# Nanobody substitutions against an Fe2OG dioxygenase domain

The starting design was a 125-residue nanobody (VHH) modelled against an Fe2OG dioxygenase domain-containing protein from Alphaproteobacteria. All structures were computed rather than measured, so every effect on binding is a prediction.

Target sequence: MTGQRSLFGPWLPPGLAYAEDAIGFGEEERLIHHIGQTDLAPFRFQQWTGKRRTRSFGWTYDFTTGRFAPADPIPAWLTGCRERAAQFAGIAGEQLVQALLIAYAPGAGIGWHRDRPVFDHVIGLSLGAPATLRLRRRAGPKFERAALPLAPRSIYHLTGEVRHEWEHSIAPMETARWSITFRSLR

Starting nanobody sequence: QVQLQESGGGLVQAGGSLRLSCAASGRTDSIYPMGWFRKAPGKEREFVAAIKLSNGIIYYADSVKGRFAFSRDNAKNTVYLQMNSLKPEDTAVYYCVALSRLPLGGGMIKWTNYWGQGTQVTVSS

Predicted complex (target, then binder):
Amino acid sequence: MTGQRSLFGPWLPPGLAYAEDAIGFGEEERLIHHIGQTDLAPFRFQQWTGKRRTRSFGWTYDFTTGRFAPADPIPAWLTGCRERAAQFAGIAGEQLVQALLIAYAPGAGIGWHRDRPVFDHVIGLSLGAPATLRLRRRAGPKFERAALPLAPRSIYHLTGEVRHEWEHSIAPMETARWSITFRSLR
Amino acid sequence: QVQLQESGGGLVQAGGSLRLSCAASGRTDSIYPMGWFRKAPGKEREFVAAIKLSNGIIYYADSVKGRFAFSRDNAKNTVYLQMNSLKPEDTAVYYCVALSRLPLGGGMIKWTNYWGQGTQVTVSS
Repeated sequence: MTGQRSLFGPWLPPGLAYAEDAIGFGEEERLIHHIGQTDLAPFRFQQWTGKRRTRSFGWTYDFTTGRFAPADPIPAWLTGCRERAAQFAGIAGEQLVQALLIAYAPGAGIGWHRDRPVFDHVIGLSLGAPATLRLRRRAGPKFERAALPLAPRSIYHLTGEVRHEWEHSIAPMETARWSITFRSLR
Repeated sequence: QVQLQESGGGLVQAGGSLRLSCAASGRTDSIYPMGWFRKAPGKEREFVAAIKLSNGIIYYADSVKGRFAFSRDNAKNTVYLQMNSLKPEDTAVYYCVALSRLPLGGGMIKWTNYWGQGTQVTVSS
């Protein structure tokens, strides 16, 4: 249960979908183990090094060069959750050509951004600590805002308006979190 | 997949009335709570009115309570918003919305919203 209090309380922006219990506790433990066995690199932005470590499979985007390029194949241990993500999004599993692993140290988050335009569907699986997906879109001089609590073992999908017109961020959290994000190409 | 189409917007003098309609089509075999939101320039989208399907209770925002009346025609998959005693402050694009809850198996229930394209309501002083 996400703790949302009203049937019509915070409505999800168009194109955002969410589910709790996308995977079980055993699968969560298995995925976290595999992420821990994966060689992840610290995320770097200019001279700042964030508290998260990442690894891309299938395709990668180099923020320094702007280059979009093939990466190592998506590992077999992701096949089950990739198919689950595809089922959740209502698309074919083979459309999910990119996987991104993130390990968040305590205090880590992700600042406001949109995923790169080369990607279309974005599906995020949350593991470990709960988090908040924050959303905003400029509305004249101010921002229209929304927030989606991400329970452990939950999944979200960005498509349509929320994917292309809204920015999103992950608020910093106090304990370790992992995420697996699958993406399709345009 | 559900498509929502609003109609009934327009220009009206303060104190006047309009009736908005929202027809749902496509895959409508799931039971959806449905409602109305509105967006004025420079403001966030705000809740207007909705029905909770499990008990049939209709909820209104305080700013419209007593002036707007929500109704539903289940046979036509259509909801309505009768807007009376309109004020310039009611000027906005009005959006129909449905909250979809779709069981996907394995205990997973997918939550999403379907939104219409909106219909403009303009209330002149």

Numbering is sequential along each chain and follows no antibody scheme. The nanobody's CDR3 lay across the target's L16–A19 strand and reached helical residues R84, Q87 and F88. Binder residues F37, V97 and L99 gathered around W11 in a target loop, while P33 touched that loop's L7 and F8. In the nanobody framework, R45 formed salt bridges with target E144 and E161, close to the like-charged R137.

## 1. M108→R

Under M108→R, interaction with the target was predicted to be strongly disfavoured, and the starting design was kept. The CDR3 methionine had nestled among target A19, A22, R84 and F88. Arginine could not be placed reliably, so its contacts are unknown. A positive charge would plausibly be unwelcome in a largely nonpolar site beside R84.

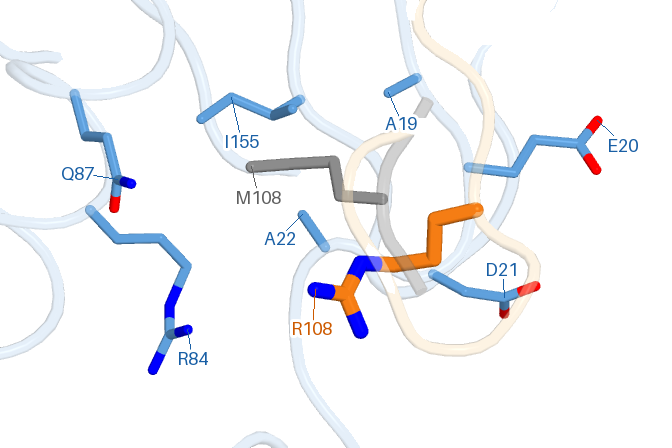
M108→R near target A19, A22, R84 and Q87, with the old side chain in gray, the new one in orange and target residues in blue. These views use one predicted model apiece and draw its polar contacts as dashes; the text goes by what most predictions agree on, which may be fewer bonds.

## 2. M34→Y

Per the model, M34→Y probably did not alter affinity, and it was not retained. In CDR1, methionine had only grazed target F8, whereas tyrosine rested against W11 in a shifted pose. The binder lost its P33 contact with L7, and its R45 lost both the E144 salt bridge and the unfavourable proximity to R137. These changes may have cancelled out.

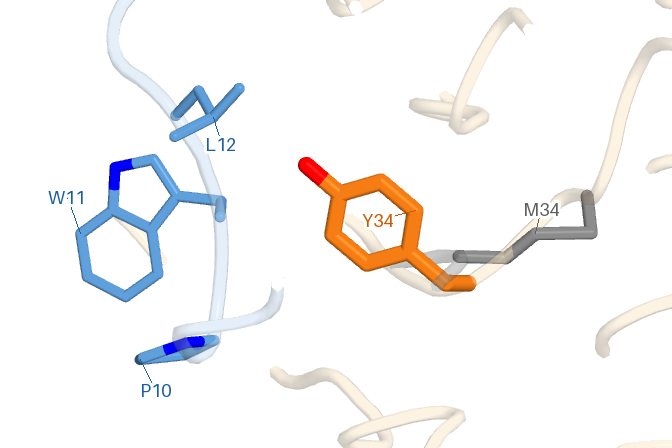
M34→Y beside target P10, W11 and L12, with the old binder superimposed on the new pose.

## 3. V97→L

The V97→L variant's predicted engagement with the target remained steady, leaving the starting design in place. This CDR3 side chain exchanged contact with target W11 for contact with F8. Trading one aromatic partner for another apparently offered no net advantage.

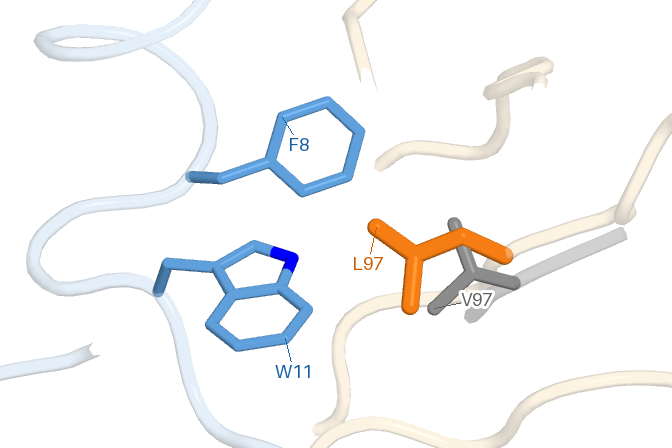
V97→L with target F8 and W11.

## 4. P33→R

With P33→R, interaction was predicted to be favoured, and the variant became the best design so far. Arginine preserved this CDR1 position's contacts with target L7 and F8 and added a hydrogen bond to the L7 backbone. Elsewhere, binder R45 gained contact with W11, while K52 lost L7. A long side chain with a hydrogen-donating tip may suit this loop, which offers both nonpolar surface and backbone carbonyls.

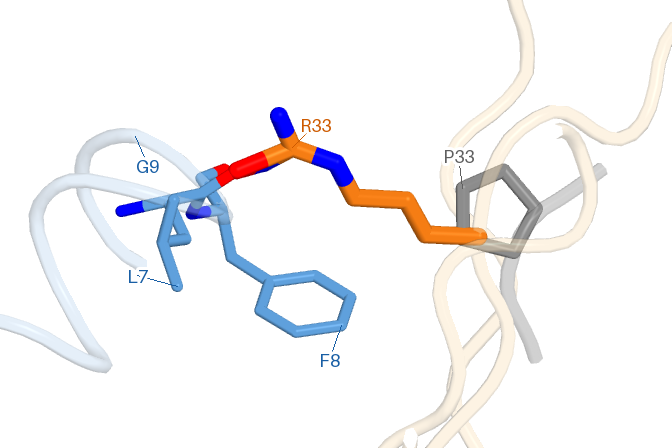
P33→R alongside target L7, F8 and G9.

## 5. M108→I

Per the model, M108→I probably lowered affinity, so methionine stayed. Of its target partners A19, A22, R84 and F88, isoleucine kept only A22. Backbone hydrogen bonds from binder L104 to Q87 and from G106 to R84 also disappeared, although R33 gained one to the target's S6 backbone. Hydrophobicity alone seemed insufficient, and the site may need methionine's unbranched reach.

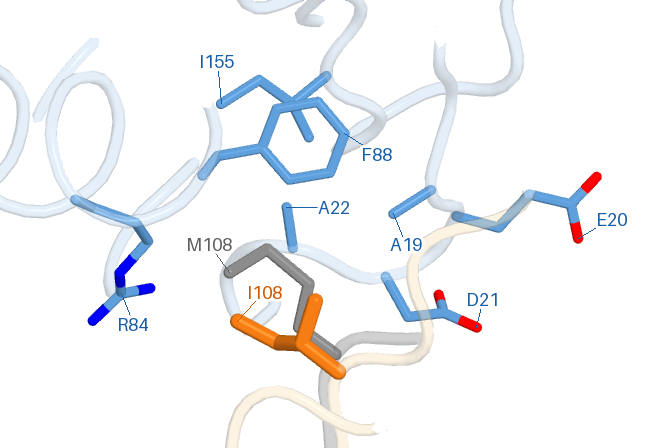
M108→I among target A19, A22, R84 and F88.

## 6. G105→P

Modelled engagement was essentially steady with G105→P, which was not adopted. The CDR3 glycine had been in marginal contact with target R84, and proline leaned against Q87. Binder N113 gained a hydrogen bond to the L12 backbone, but those from R33 to L7 and from L104 to Q87 were lost. The gains and losses appeared to balance.

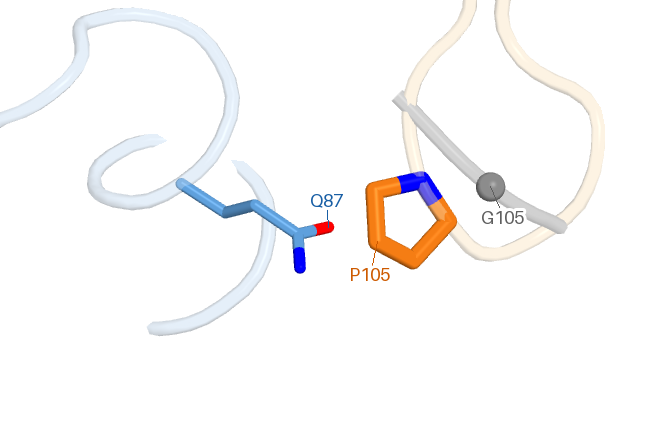
G105→P next to target Q87.

## 7. N113→S

Under N113→S, interaction was predicted to be favoured, and this variant, which also carried R33, became the best design so far. The CDR3 asparagine had by now only brushed target P10, L12 and L16. Serine sat against L12 and hydrogen-bonded to its backbone. The pose shifted, so that binder R33 left L7 and F8 and met W11, as did V97 and L99. The smaller side chain may have allowed a closer fit around the tryptophan.

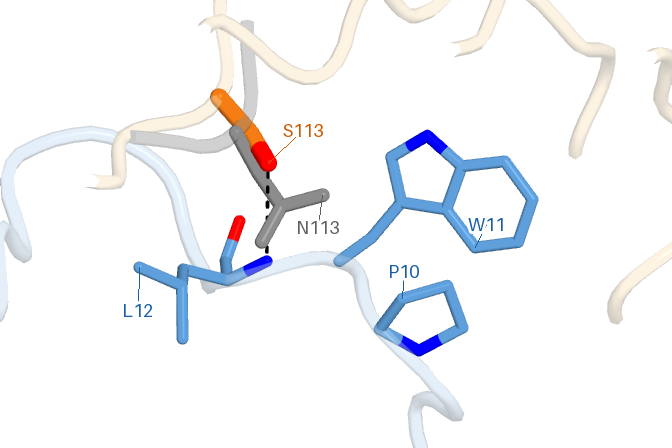
N113→S near target P10, W11 and L12.

## 8. L104→H

Per the model, L104→H probably lowered affinity sharply, and it was discarded. The CDR3 leucine had touched target F88 while its backbone hydrogen-bonded to Q87. Histidine retained the F88 contact but not the bond, and binder M108 lost contact with R84. A more polar, rigid ring may have unsettled this part of CDR3 against the helix.

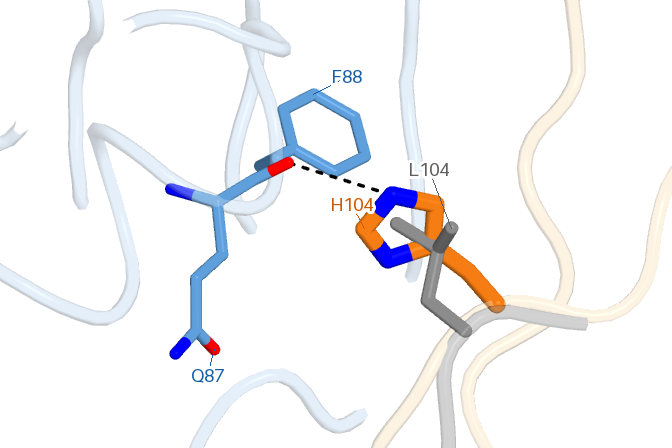
L104→H beside target Q87 and F88.

## 9. R33→K

The R33→K variant's engagement likely remained steady in the model, so arginine was kept. Arginine had lain against target P10 and W11, and lysine touched W11 alone. In this pose, either long, positively charged side chain seemed adequate beside the tryptophan ring.

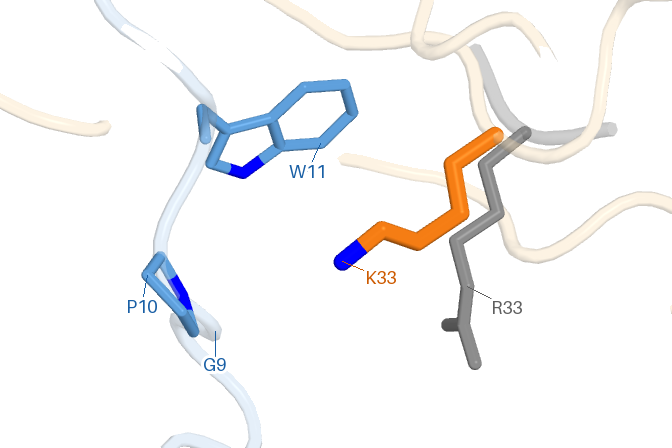
R33→K with target G9, P10 and W11.

## 10. S113→G

Under S113→G, predicted interaction was about the same, and serine remained. Glycine gave up the contact and hydrogen bond with target L12 but formed a backbone-to-backbone bond with L16. Binder T112 lost its own bond to L16, while R45 gained contact with E144 and L99 with L12. This suggested that small size mattered more at 113 than the serine hydroxyl.

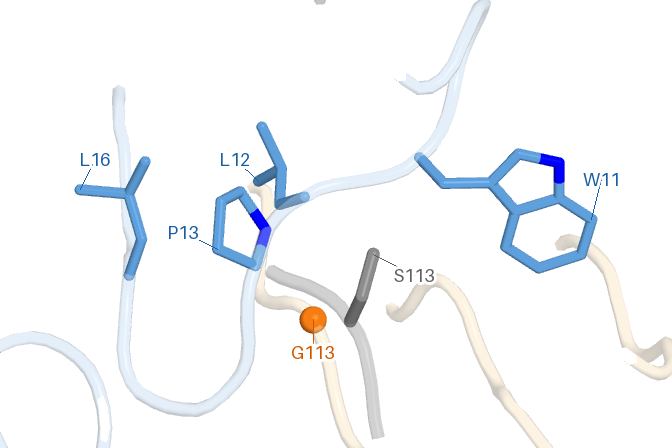
S113→G near target W11, L12, P13 and L16.

## 11. T112→I

Per the model, T112→I probably boosted affinity, and it joined R33 and S113 in the best design so far. The CDR3 threonine had touched target A17 and hydrogen-bonded to the L16 backbone. Isoleucine kept the A17 contact and gave up the bond. A similarly branched but fully nonpolar side chain may fit this hydrophobic stretch of strand better.

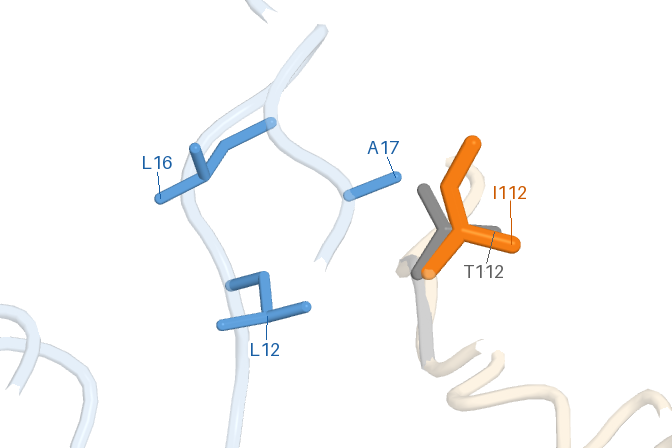
T112→I beside target L12, L16 and A17.

## 12. I112→A

The I112→A variant's predicted engagement faded markedly, and isoleucine was retained. Alanine still touched target A17, but binder M108 lost F88 and W115 lost F8. Binder F47 gained contact with F8, and R33 a hydrogen bond to its backbone, evidently without compensating. A methyl group may be too small to support the surrounding interface.

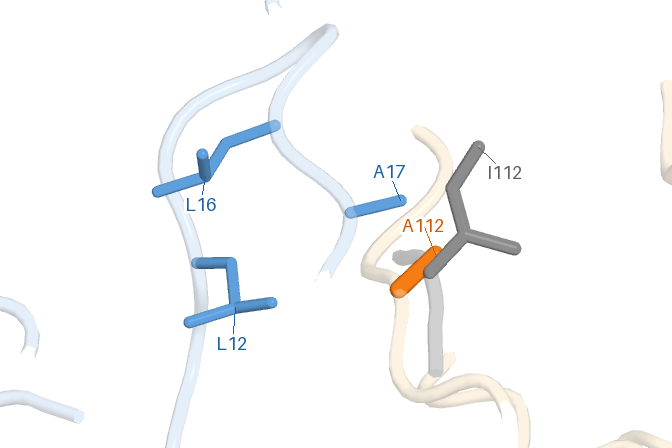
I112→A with target L12, L16 and A17.

## 13. I112→F

With I112→F, interaction was predicted to be strongly disfavoured, so the best design so far was unchanged. Phenylalanine extended the contact from target A17 to G15 and L16. These added contacts do not explain the decline. Together, the substitutions at 112 suggested a preference for a medium-sized, branched side chain.

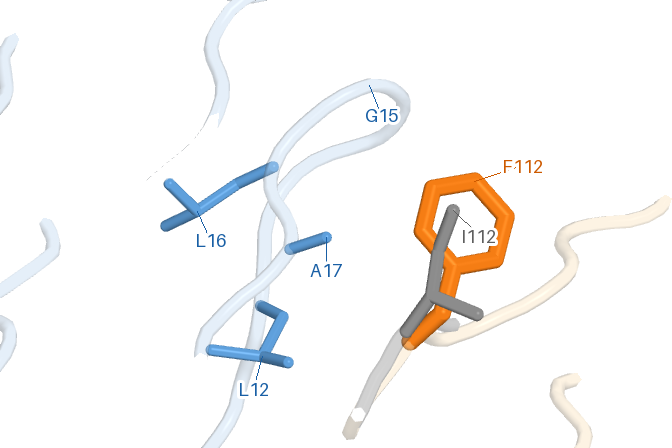
I112→F near target L12, G15, L16 and A17.

## 14. R33→W

Per the model, R33→W probably lowered affinity, and it was not carried forward. Tryptophan touched target P10 and W11 just as arginine had, so the contacts gave no explanation. Because lysine had been tolerated, flexibility or positive charge may matter here.

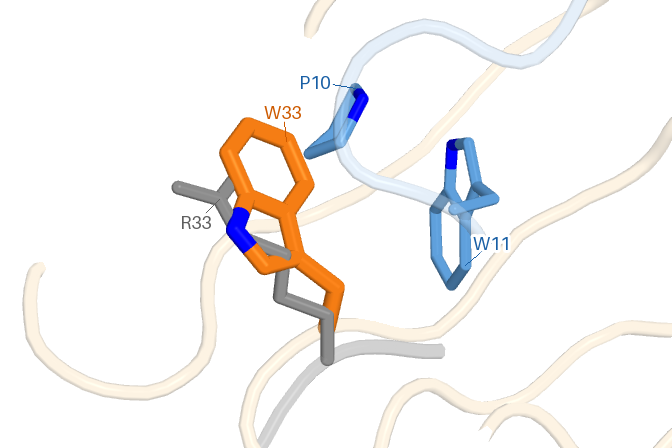
R33→W against target P10 and W11.

## 15. G35→Y

Predicted engagement faded with G35→Y, and glycine stayed. This CDR1 residue had scarcely reached target W11, whereas tyrosine contacted P10 and W11 and hydrogen-bonded to the P10 backbone. Binder W115 also gained W11, but R33 lost it, F37 lost F8, and R45 lost its backbone bond to E144. The added bulk may have displaced more useful contacts than it supplied.

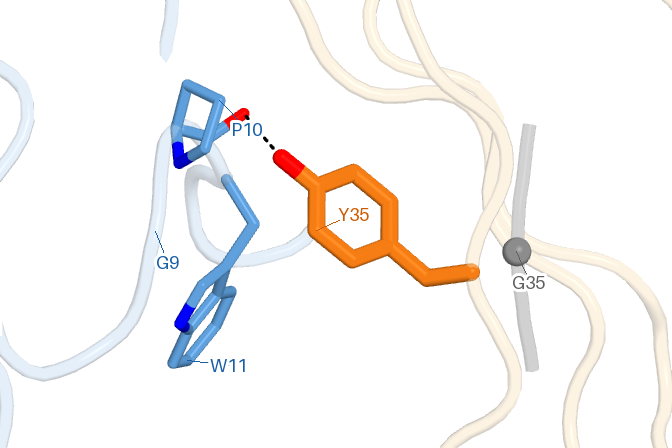
G35→Y beside target G9, P10 and W11.

## 16. S113→R

Under S113→R, interaction was predicted to be strongly disfavoured, and serine was kept. Arginine still touched target L12, but its hydrogen bond went to the backbone of F8 instead of L12. The pose shifted, returning binder R33 to L7 and F8. Both R33 and F37 lost W11, and E44 lost target E144. The large side chain probably disturbed the fit that serine and glycine allowed.

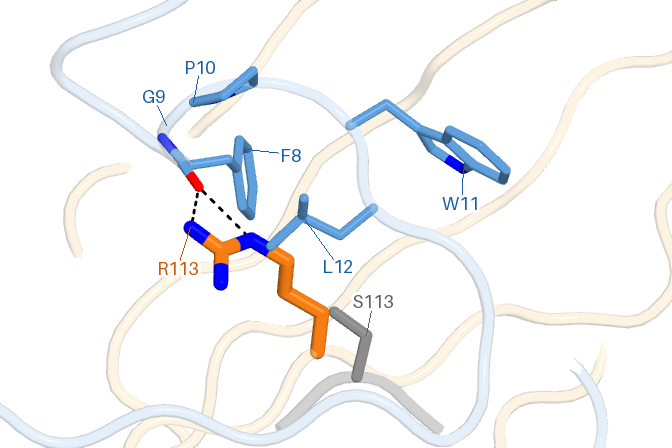
S113→R near target F8, G9, P10, W11 and L12.

## Final design

The best design overall combined P33→R, N113→S and T112→I. It was predicted to bind far better than the starting design, with a confidently modelled interface.

Final nanobody sequence: QVQLQESGGGLVQAGGSLRLSCAASGRTDSIYRMGWFRKAPGKEREFVAAIKLSNGIIYYADSVKGRFAFSRDNAKNTVYLQMNSLKPEDTAVYYCVALSRLPLGGGMIKWISYWGQGTQVTVSS

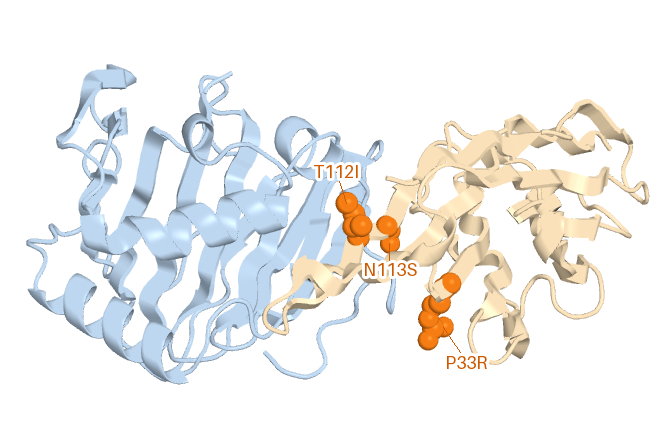
The final complex, with the target in pale blue, the binder in pale orange and side chains that differ from the start as orange spheres.

## What the predictions favour

The predictions favoured a binder that surrounds target W11, here with R33, F37, A50, V97 and L99. Position 33 suited a long, flexible, positively charged side chain, and position 113 a small one, serine or glycine.

Along the target strand, binder W111 paired its backbone with Y18, and isoleucine was the preferred partner for A17 at position 112. At the helix, the models favoured leucine at 104 against F88 and methionine at 108 among A19, A22, R84 and F88, with the CDR3 backbone bonding to R84 and Q87. Framework R45 ended with salt bridges to target E144 and E161, but was never itself varied.

The computed outcomes argued against arginine at 108 or 113, isoleucine at 108, histidine at 104, alanine or phenylalanine at 112, tryptophan at 33 and tyrosine at 35. Extra contacts from a bulkier side chain were no guarantee of better predicted binding.